# A nanobody against an ATP synthase delta/epsilon domain

The surface this nanobody covers is a stretch of β-strands and adjoining loops, where exposed hydrophobic side chains lie close to charged ones. It belongs to the ATP synthase F1 complex delta/epsilon subunit N-terminal domain-containing protein from Candidatus Amesbacteria.

Target sequence: MAKLALQVEVRSRQGLMFEGELFALSSFNKTGPFDVLPTHTNFITMIKDKLTLRRQDGRTEEINVADGVMMVEGNKVKVFLGITKT

Starting nanobody: EVQLVESGGGQVETGGSLRLSCQASGSISRFSLVAWFRQRPGKEREFVATIIIKDGITTYGSSVKGRFTISRDNAKSTVYLQMNSLKPEDTAVYYCYAIRGAAASWGQGTQVTVSS

Predicted starting complex, target first:
């Protein structure tokens, strides 16, 4: 199997914000905080509040989230921020 | 917040063994993942081993695979790193790391020294 990694892309209305490998992701949805691990699961969820990018060396970066959608397919993750326009 | 405390570090000869423990202040059953990292002198921190708590899947860094084993004991709220066939290049500070509910915690580290 490949090493423990997620392949992640984060985009906003202004373009690409992040692309690369991560150890894990964390965020919040309507049921509360959750973590995404490279475990070959599939789901789609709306996200809010914060997106935490956890790098392979344990360093973290945080992105504030008003609204967004996260799509997880296996070890691949795509995030689209700023999806709601009123 | 969860506190993590490592123990079991020390000095050992090449070829020897040590078992590190990482005790959590709360139940580890709610963690997503527990991992060991290490920082060798003058080097960046590097991944050693991880266990995904829900299903017990383990992953190892290439330099330790076959020699190190990560395991857990939920009843004792503890994760272990069994280190066998130790080499001088395994000398490092070893850190426990855990992810729970969109938060991460680090232990303070325990020194492992492997002498020639």

Residues are numbered sequentially along each chain, not by an antibody scheme. In the starting complex, the target's Phe23 lies against the binder's Leu33, Phe37, Phe47 and Tyr97. CDR2 covers the target's Leu4, Leu37 and Thr39, while CDR3 meets its Phe28, Asp35 and Arg54.

The structures and the effects on binding are all computed from modelled interfaces, not measured. Each variant is built on the best design so far, the reference, and compared with it.

## 1. CDR3 position 102

Introduced into the starting design, p.Ala102Val produces a predicted loss in binding. The binder's Ala102 rests against the target's Phe28, and its backbone hydrogen-bonds to the target's Asp35 and Arg54. With valine, the complex cannot be placed reliably. A backbone held this close to the target probably leaves little room for a branched side chain, and alanine stays.

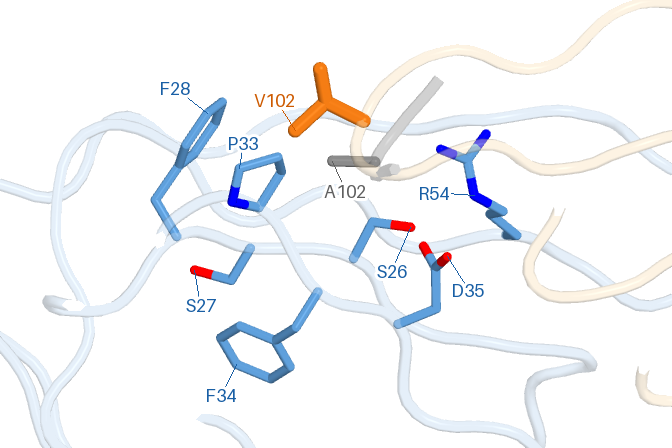
The p.Ala102Val site near target Phe28, Asp35 and Arg54, with the old side chain gray, the new one orange and target residues blue. The close-ups each come from a single predicted structure, whose polar contacts are dashed; only those that persist from model to model count as bonds in the text.

## 2. CDR1 position 33 and CDR2 position 50

For the p.Leu33Arg/p.Thr50Phe variant, predicted binding deteriorates. In the reference, the binder's Leu33 touches the target's Phe23 and Leu37, and its Thr50 touches the target's Leu4. The variant has no dependable binding mode. A charge on this hydrophobic patch could be responsible, as could a bulky ring in place of threonine. Neither mutation is kept.

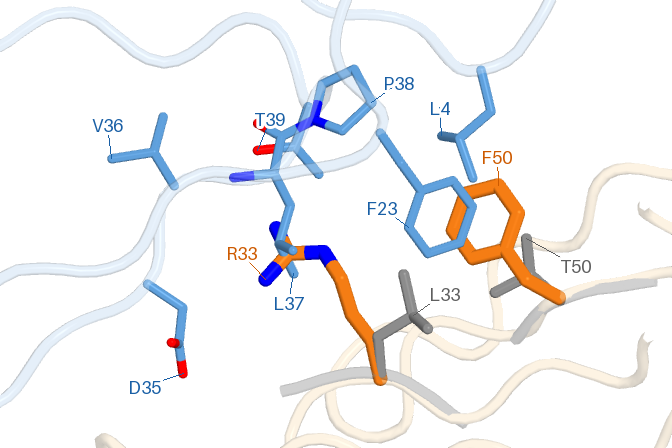
The p.Leu33Arg/p.Thr50Phe variant laid onto the reference pose, with target Leu4, Phe23 and Leu37.

## 3. CDR3 position 100

The p.Arg100Lys variant is expected to bind the target more tightly than the reference. Arginine and lysine both merely graze the target's Asp35, and both offer a positive charge to that acidic neighbourhood. The contacts do not explain the gain. This variant becomes the reference.

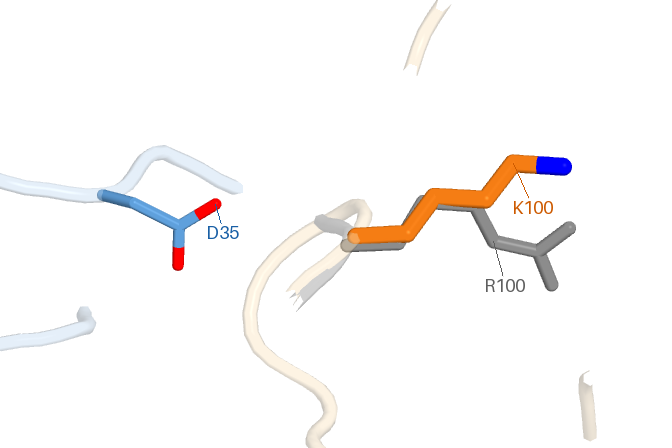
The p.Arg100Lys site beside target Asp35.

## 4. CDR3 position 99

Consider p.Ile99Tyr, which is predicted to worsen binding sharply. The binder's Ile99 sits against the target's Asp35 and Arg54, the same pair that holds the CDR3 backbone. Tyrosine leaves the complex without a convincing arrangement. I suspect the ring is too large for this space and keeps the loop from seating. Isoleucine is retained.

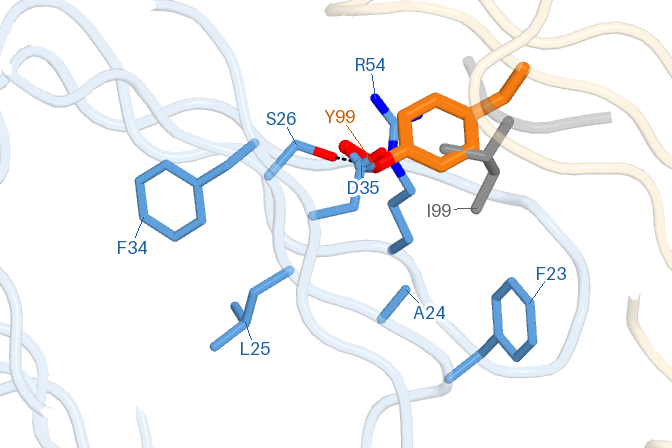
The p.Ile99Tyr site with target Phe23, Asp35 and Arg54.

## 5. CDR1 position 32

When binding is modelled for p.Ser32Asp, the variant binds far less strongly than the reference. The binder's Ser32 lies against the target's Asp35 and hydrogen-bonds to it, whereas the aspartate variant finds no reliable orientation. Replacing a small hydroxyl donor with a carboxylate would likely remove that bond and bring two negative charges together. Serine stays.

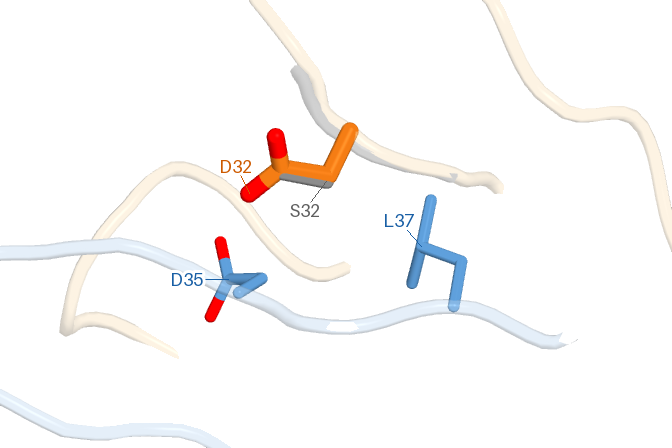
The p.Ser32Asp variant laid onto the reference pose, beside target Asp35 and Leu37.

## 6. CDR3 position 101

The mutation p.Gly101Arg seems to enhance predicted affinity greatly. The binder's glycine only brushes the target's Pro33 and Asp35. Arginine lies against Pro33, and its backbone now hydrogen-bonds to Asp35. The long aliphatic stem plausibly suits the proline ring, and the positive charge may help near the aspartate, although no salt bridge appears. Arg101 is carried forward.

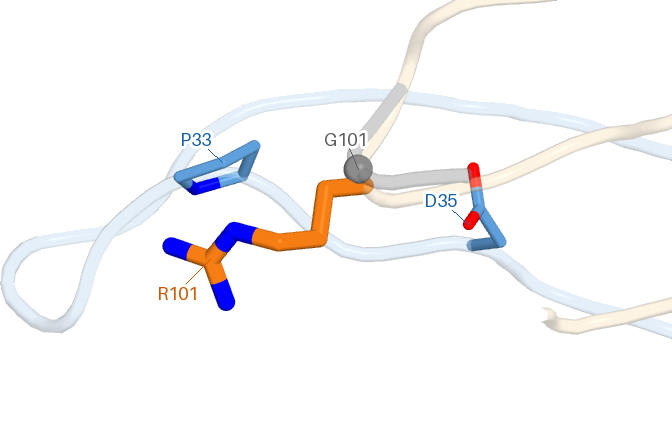
The p.Gly101Arg site with target Pro33 and Asp35.

## 7. CDR3 position 101

Introduced into this new reference, p.Arg101Val produces a large predicted loss in binding. Valine keeps both the contact with the target's Pro33 and the backbone bond to Asp35, so those interactions alone do not account for arginine's advantage. Nearby, the binder's Ile99 loses touch with Asp35. A short, β-branched residue may shift the loop, and it also removes the charge. Arginine remains.

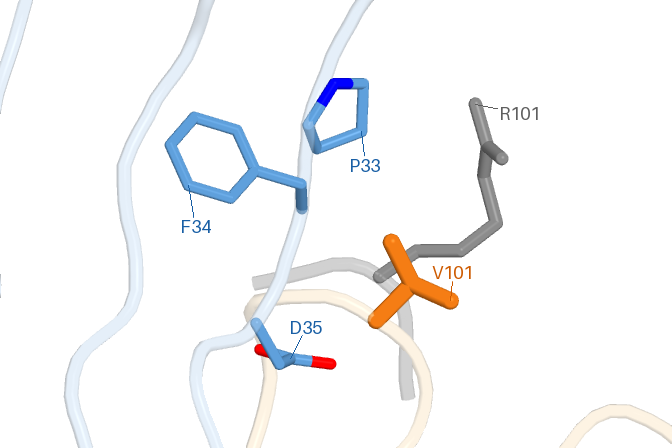
The p.Arg101Val site with target Pro33, Phe34 and Asp35.

## 8. CDR2 position 52 and CDR3 position 103

For the p.Ile52Phe/p.Ala103Lys variant, predicted binding improves. The binder's Ile52 touches the target's Leu37 and Thr39, and phenylalanine extends this to Pro38, although the binder's Leu33 loses its contact with Leu37. Position 103 only skims the target's Arg54, as alanine or as lysine. A broad ring covering more of the loop is an attractive explanation, but this pair does not isolate it. Both mutations enter the reference.

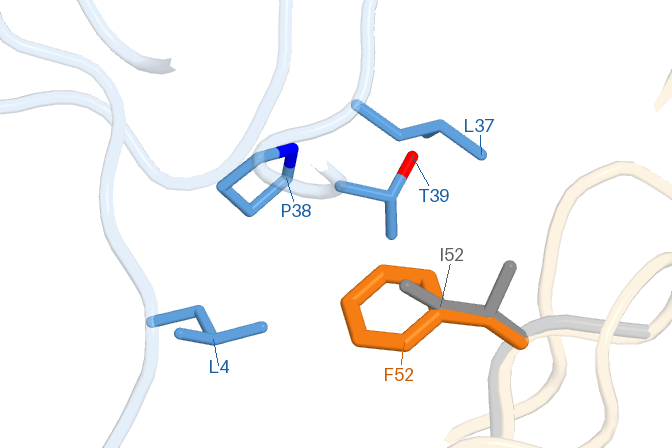
The p.Ile52Phe site with target Leu37, Pro38 and Thr39.

## 9. CDR1 position 33

The p.Leu33Ile variant is expected to bind less tightly than the reference. Here the binder's leucine touches only the target's Phe23, while isoleucine reaches both Phe23 and Leu37. The contacts therefore do not explain the loss. Branching closer to the backbone may fit less comfortably, even though the chemistry is the same. Leucine is kept.

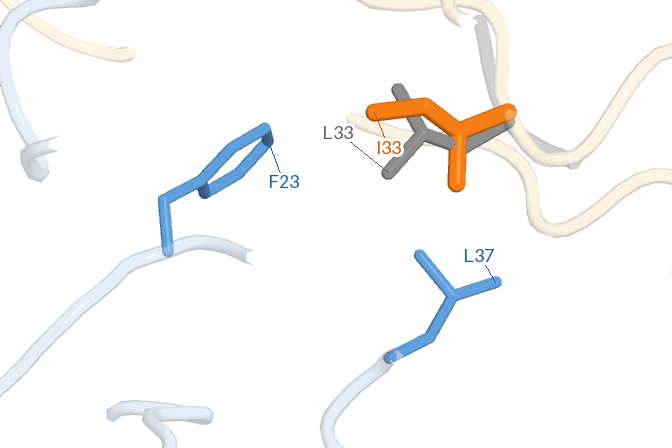
The p.Leu33Ile site with target Phe23 and Leu37.

## 10. CDR2 position 52 and CDR3 position 99

Consider p.Phe52Tyr/p.Ile99Gln, which worsens modelled binding severely. In the reference, the binder's Phe52 covers the target's Leu37, Pro38 and Thr39, and its Ile99 meets Asp35 and Arg54. No trustworthy complex emerges for the variant. One mutation adds a hydroxyl to a ring, while the other puts a polar amide where an aliphatic side chain fitted. This comparison cannot separate them, and neither is adopted.

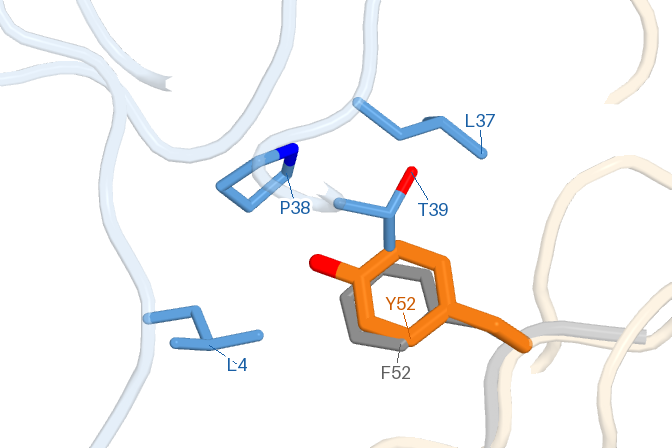
The p.Phe52Tyr site, with the variant laid onto the reference pose near target Leu37, Pro38 and Thr39.

## 11. CDR3 position 97

Assessed for predicted binding, the p.Tyr97Ser variant is much weaker than the reference. The binder's Tyr97 lies against the target's Phe23, but serine makes no persistent contact with the target. Removing the ring presumably leaves a gap in the hydrophobic enclosure around Phe23. Tyrosine stays.

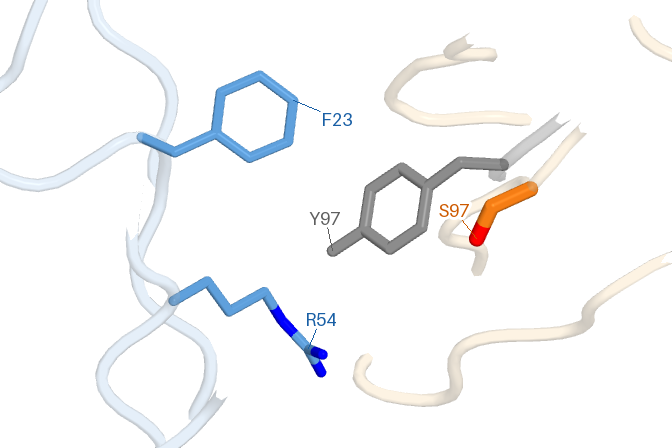
The p.Tyr97Ser site with target Phe23 and Arg54.

## 12. CDR2 positions 52 and 59, CDR3 position 99

The combination p.Phe52Tyr/p.Thr59Ser/p.Ile99Leu seems to enhance predicted affinity. The binder's Tyr52 keeps the contacts with the target's Leu37, Pro38 and Thr39 and also reaches Leu4. Ser59 touches that same leucine, as threonine did, and adds a hydrogen bond to its backbone. Leu99 takes over isoleucine's contacts with the target's Asp35 and Arg54. Elsewhere, a close approach of like charges, the binder's Glu44 and the target's Asp57, disappears.

The gain cannot be assigned to any one mutation, and all three are carried forward. Tyrosine at 52 is evidently acceptable in this setting, which points to Gln99 as the likelier problem in variant 10.

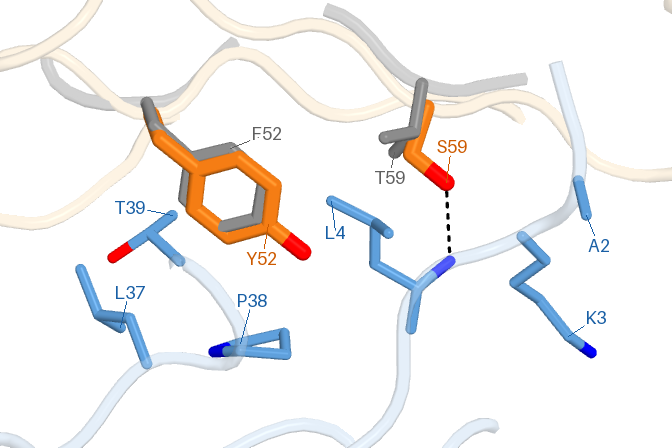
The p.Phe52Tyr/p.Thr59Ser sites with target Leu4, Leu37, Pro38 and Thr39.

## 13. Positions 29, 55 and 99, across the CDRs

Introduced into the reference, p.Ser29Leu/p.Asp55Asn/p.Leu99Gln produces a steep predicted loss in binding. Beforehand, the binder's Ser29 has no lasting target contact, Asp55 grazes the target's Thr39, and Leu99 sits against its Asp35 and Arg54. Afterwards the binding mode is uncertain. Gln99, shared with variant 10, is the natural suspect, perhaps because its amide is costly to bury, but it is not tested alone. The reference stands.

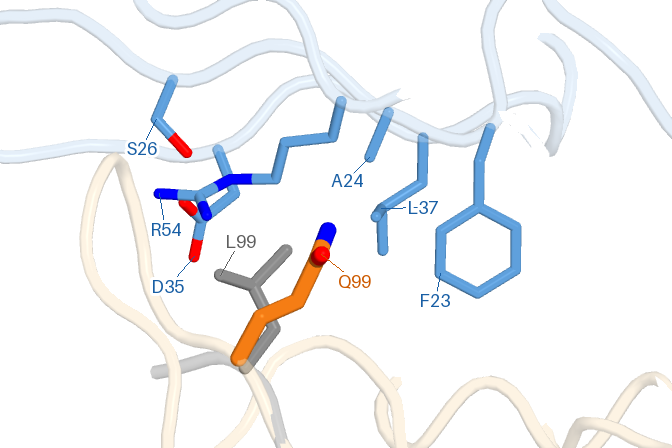
The p.Leu99Gln site, with the variant laid onto the reference pose near target Phe23, Asp35 and Arg54.

## 14. CDR2 position 59 and CDR3 position 103

For the p.Ser59Thr/p.Lys103Ala variant, predicted binding persists essentially unchanged. Threonine still touches the target's Leu4 but gives up serine's hydrogen bond, and the binder's Ile57 loses contact with the target's Thr39. Position 103 stays at the fringe of the target's Arg54. Unless these two reversions cancel, neither Ser59 nor Lys103 contributes much, which would suggest that the gain in variant 8 came from the ring at 52. The reference keeps serine and lysine.

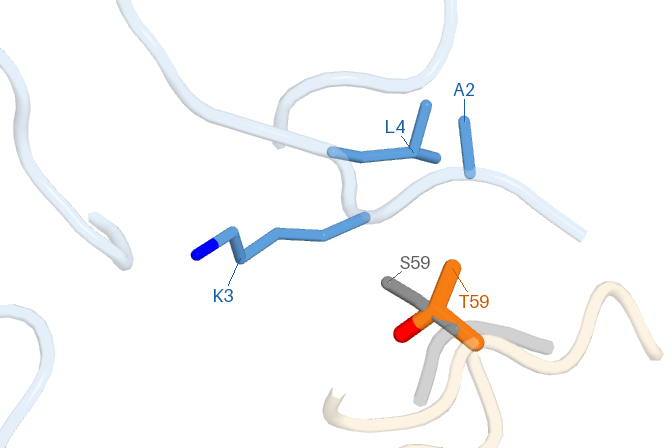
The p.Ser59Thr site with target Ala2, Lys3 and Leu4.

## 15. CDR3 position 101

The p.Arg101Ile variant is expected to bind less tightly than the reference. Like valine, isoleucine preserves the contact with the target's Pro33 and the backbone bond to Asp35 while a neighbour loses ground. This time the binder's Ala102 parts from Pro33. Both β-branched replacements fall short, so arginine's reach, flexibility or charge probably matters. Arginine is retained.

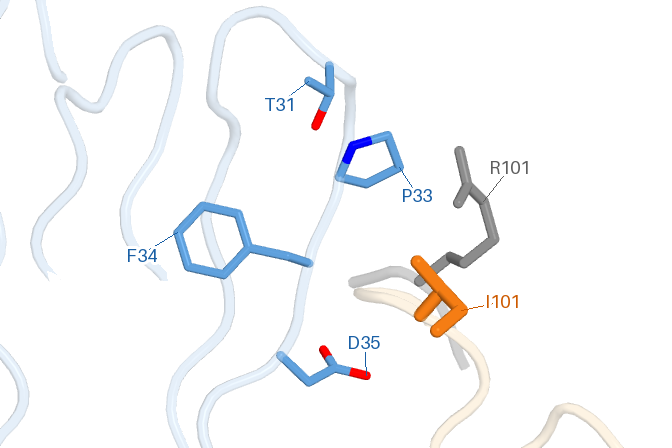
The p.Arg101Ile site with target Thr31, Pro33 and Asp35.

## 16. CDR3 positions 97 and 103

Consider p.Tyr97Gly/p.Lys103Arg, which is predicted to weaken binding drastically. In the reference, the binder's Tyr97 meets the target's Phe23, and Lys103 hardly reaches its Arg54. The variant cannot be positioned with confidence. Given the result with serine at 97, loss of the ring is the likely cause, although an arginine near the target's own arginine could contribute. Both mutations are dropped.

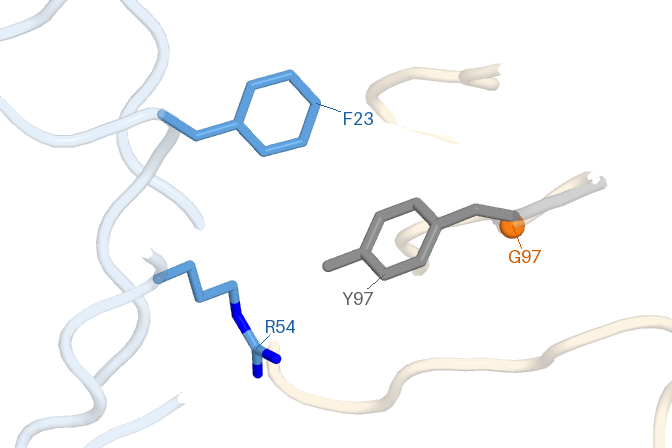
The p.Tyr97Gly site, with the variant laid onto the reference pose beside target Phe23 and Arg54.

## 17. Positions 32, 55 and 99, across the CDRs

When binding is computed for p.Ser32Asn/p.Asp55Glu/p.Leu99Pro, the variant binds far less strongly than the reference. The binder's Ser32 normally hydrogen-bonds to the target's Asp35 and touches its Leu37, Leu99 meets Asp35 and Arg54, and Asp55 brushes Thr39. The variant settles into no clear arrangement. Asparagine may be too large for the serine site and proline may distort CDR3, but the effects cannot be separated. None is kept.

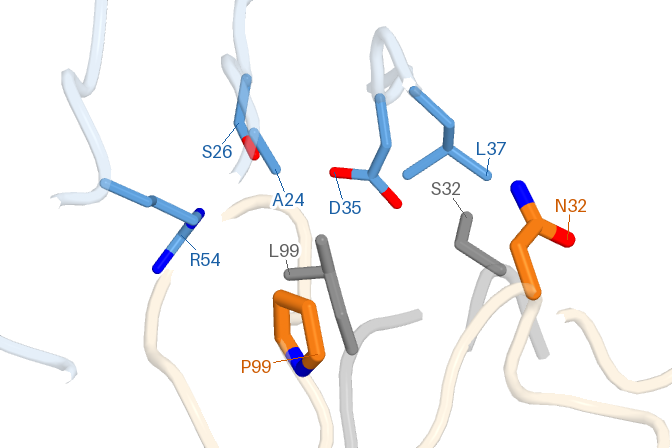
The p.Ser32Asn/p.Leu99Pro sites, with the variant laid onto the reference pose near target Asp35, Leu37 and Arg54.

## 18. CDR3 position 102

The mutation p.Ala102Gly seems to leave predicted affinity intact. The binder's glycine loses alanine's contact with the target's Pro33 but keeps the backbone hydrogen bonds to Asp35 and Arg54. Together with the valine result, this suggests that the position works through its backbone and needs only to stay small. With no gain, alanine remains.

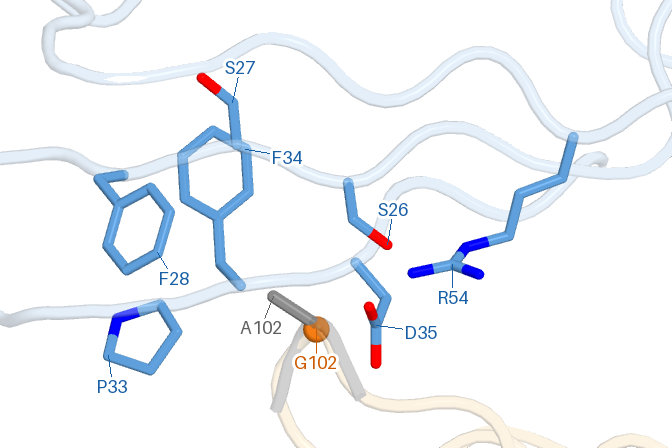
The p.Ala102Gly site with target Pro33, Asp35 and Arg54.

## The best design and what the target wants

The best design is variant 12, which has a confidently modelled interface and is predicted to bind far better than the starting nanobody. Relative to the start, it carries p.Ile52Tyr/p.Thr59Ser/p.Ile99Leu/p.Arg100Lys/p.Gly101Arg/p.Ala103Lys.

Final sequence: EVQLVESGGGQVETGGSLRLSCQASGSISRFSLVAWFRQRPGKEREFVATIYIKDGITSYGSSVKGRFTISRDNAKSTVYLQMNSLKPEDTAVYYCYALKRAKASWGQGTQVTVSS

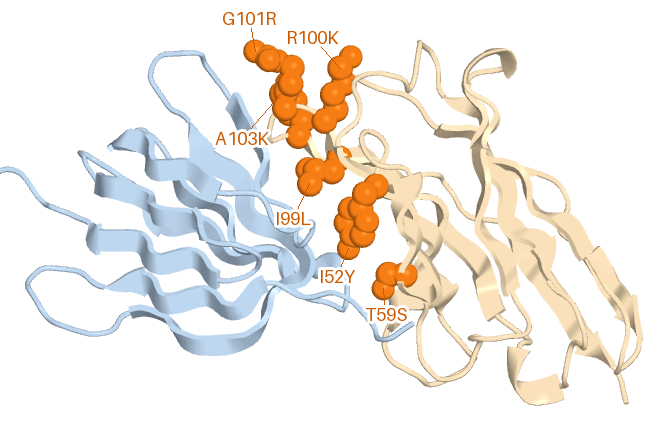
The whole final complex, with the target pale blue, the binder pale orange and side chains that differ from the start as orange spheres.

The predictions favor a hydrophobic enclosure for the target's Phe23. The binder needs the ring of Tyr97 there and prefers leucine to isoleucine at 33, with Phe37, Phe47 and Thr50 completing the site. Over the target's Leu37, Pro38 and Thr39, the favored designs carry an aromatic residue at binder position 52. Positions 59 and 103 appear more forgiving.

Around the target's Pro33, Asp35 and Arg54, the predictions favor a close fit with backbone hydrogen bonds from CDR3. On the binder, that means a small hydroxyl at 32, leucine or isoleucine at 99, lysine at 100, arginine at 101, and alanine or glycine at 102.

The changes to avoid are an acid at binder position 32, a small residue at 97, a bulky ring at 99, and β-branched side chains at 101 or 102. Glutamine and proline at 99 also look unfavorable, although they appear only alongside other mutations.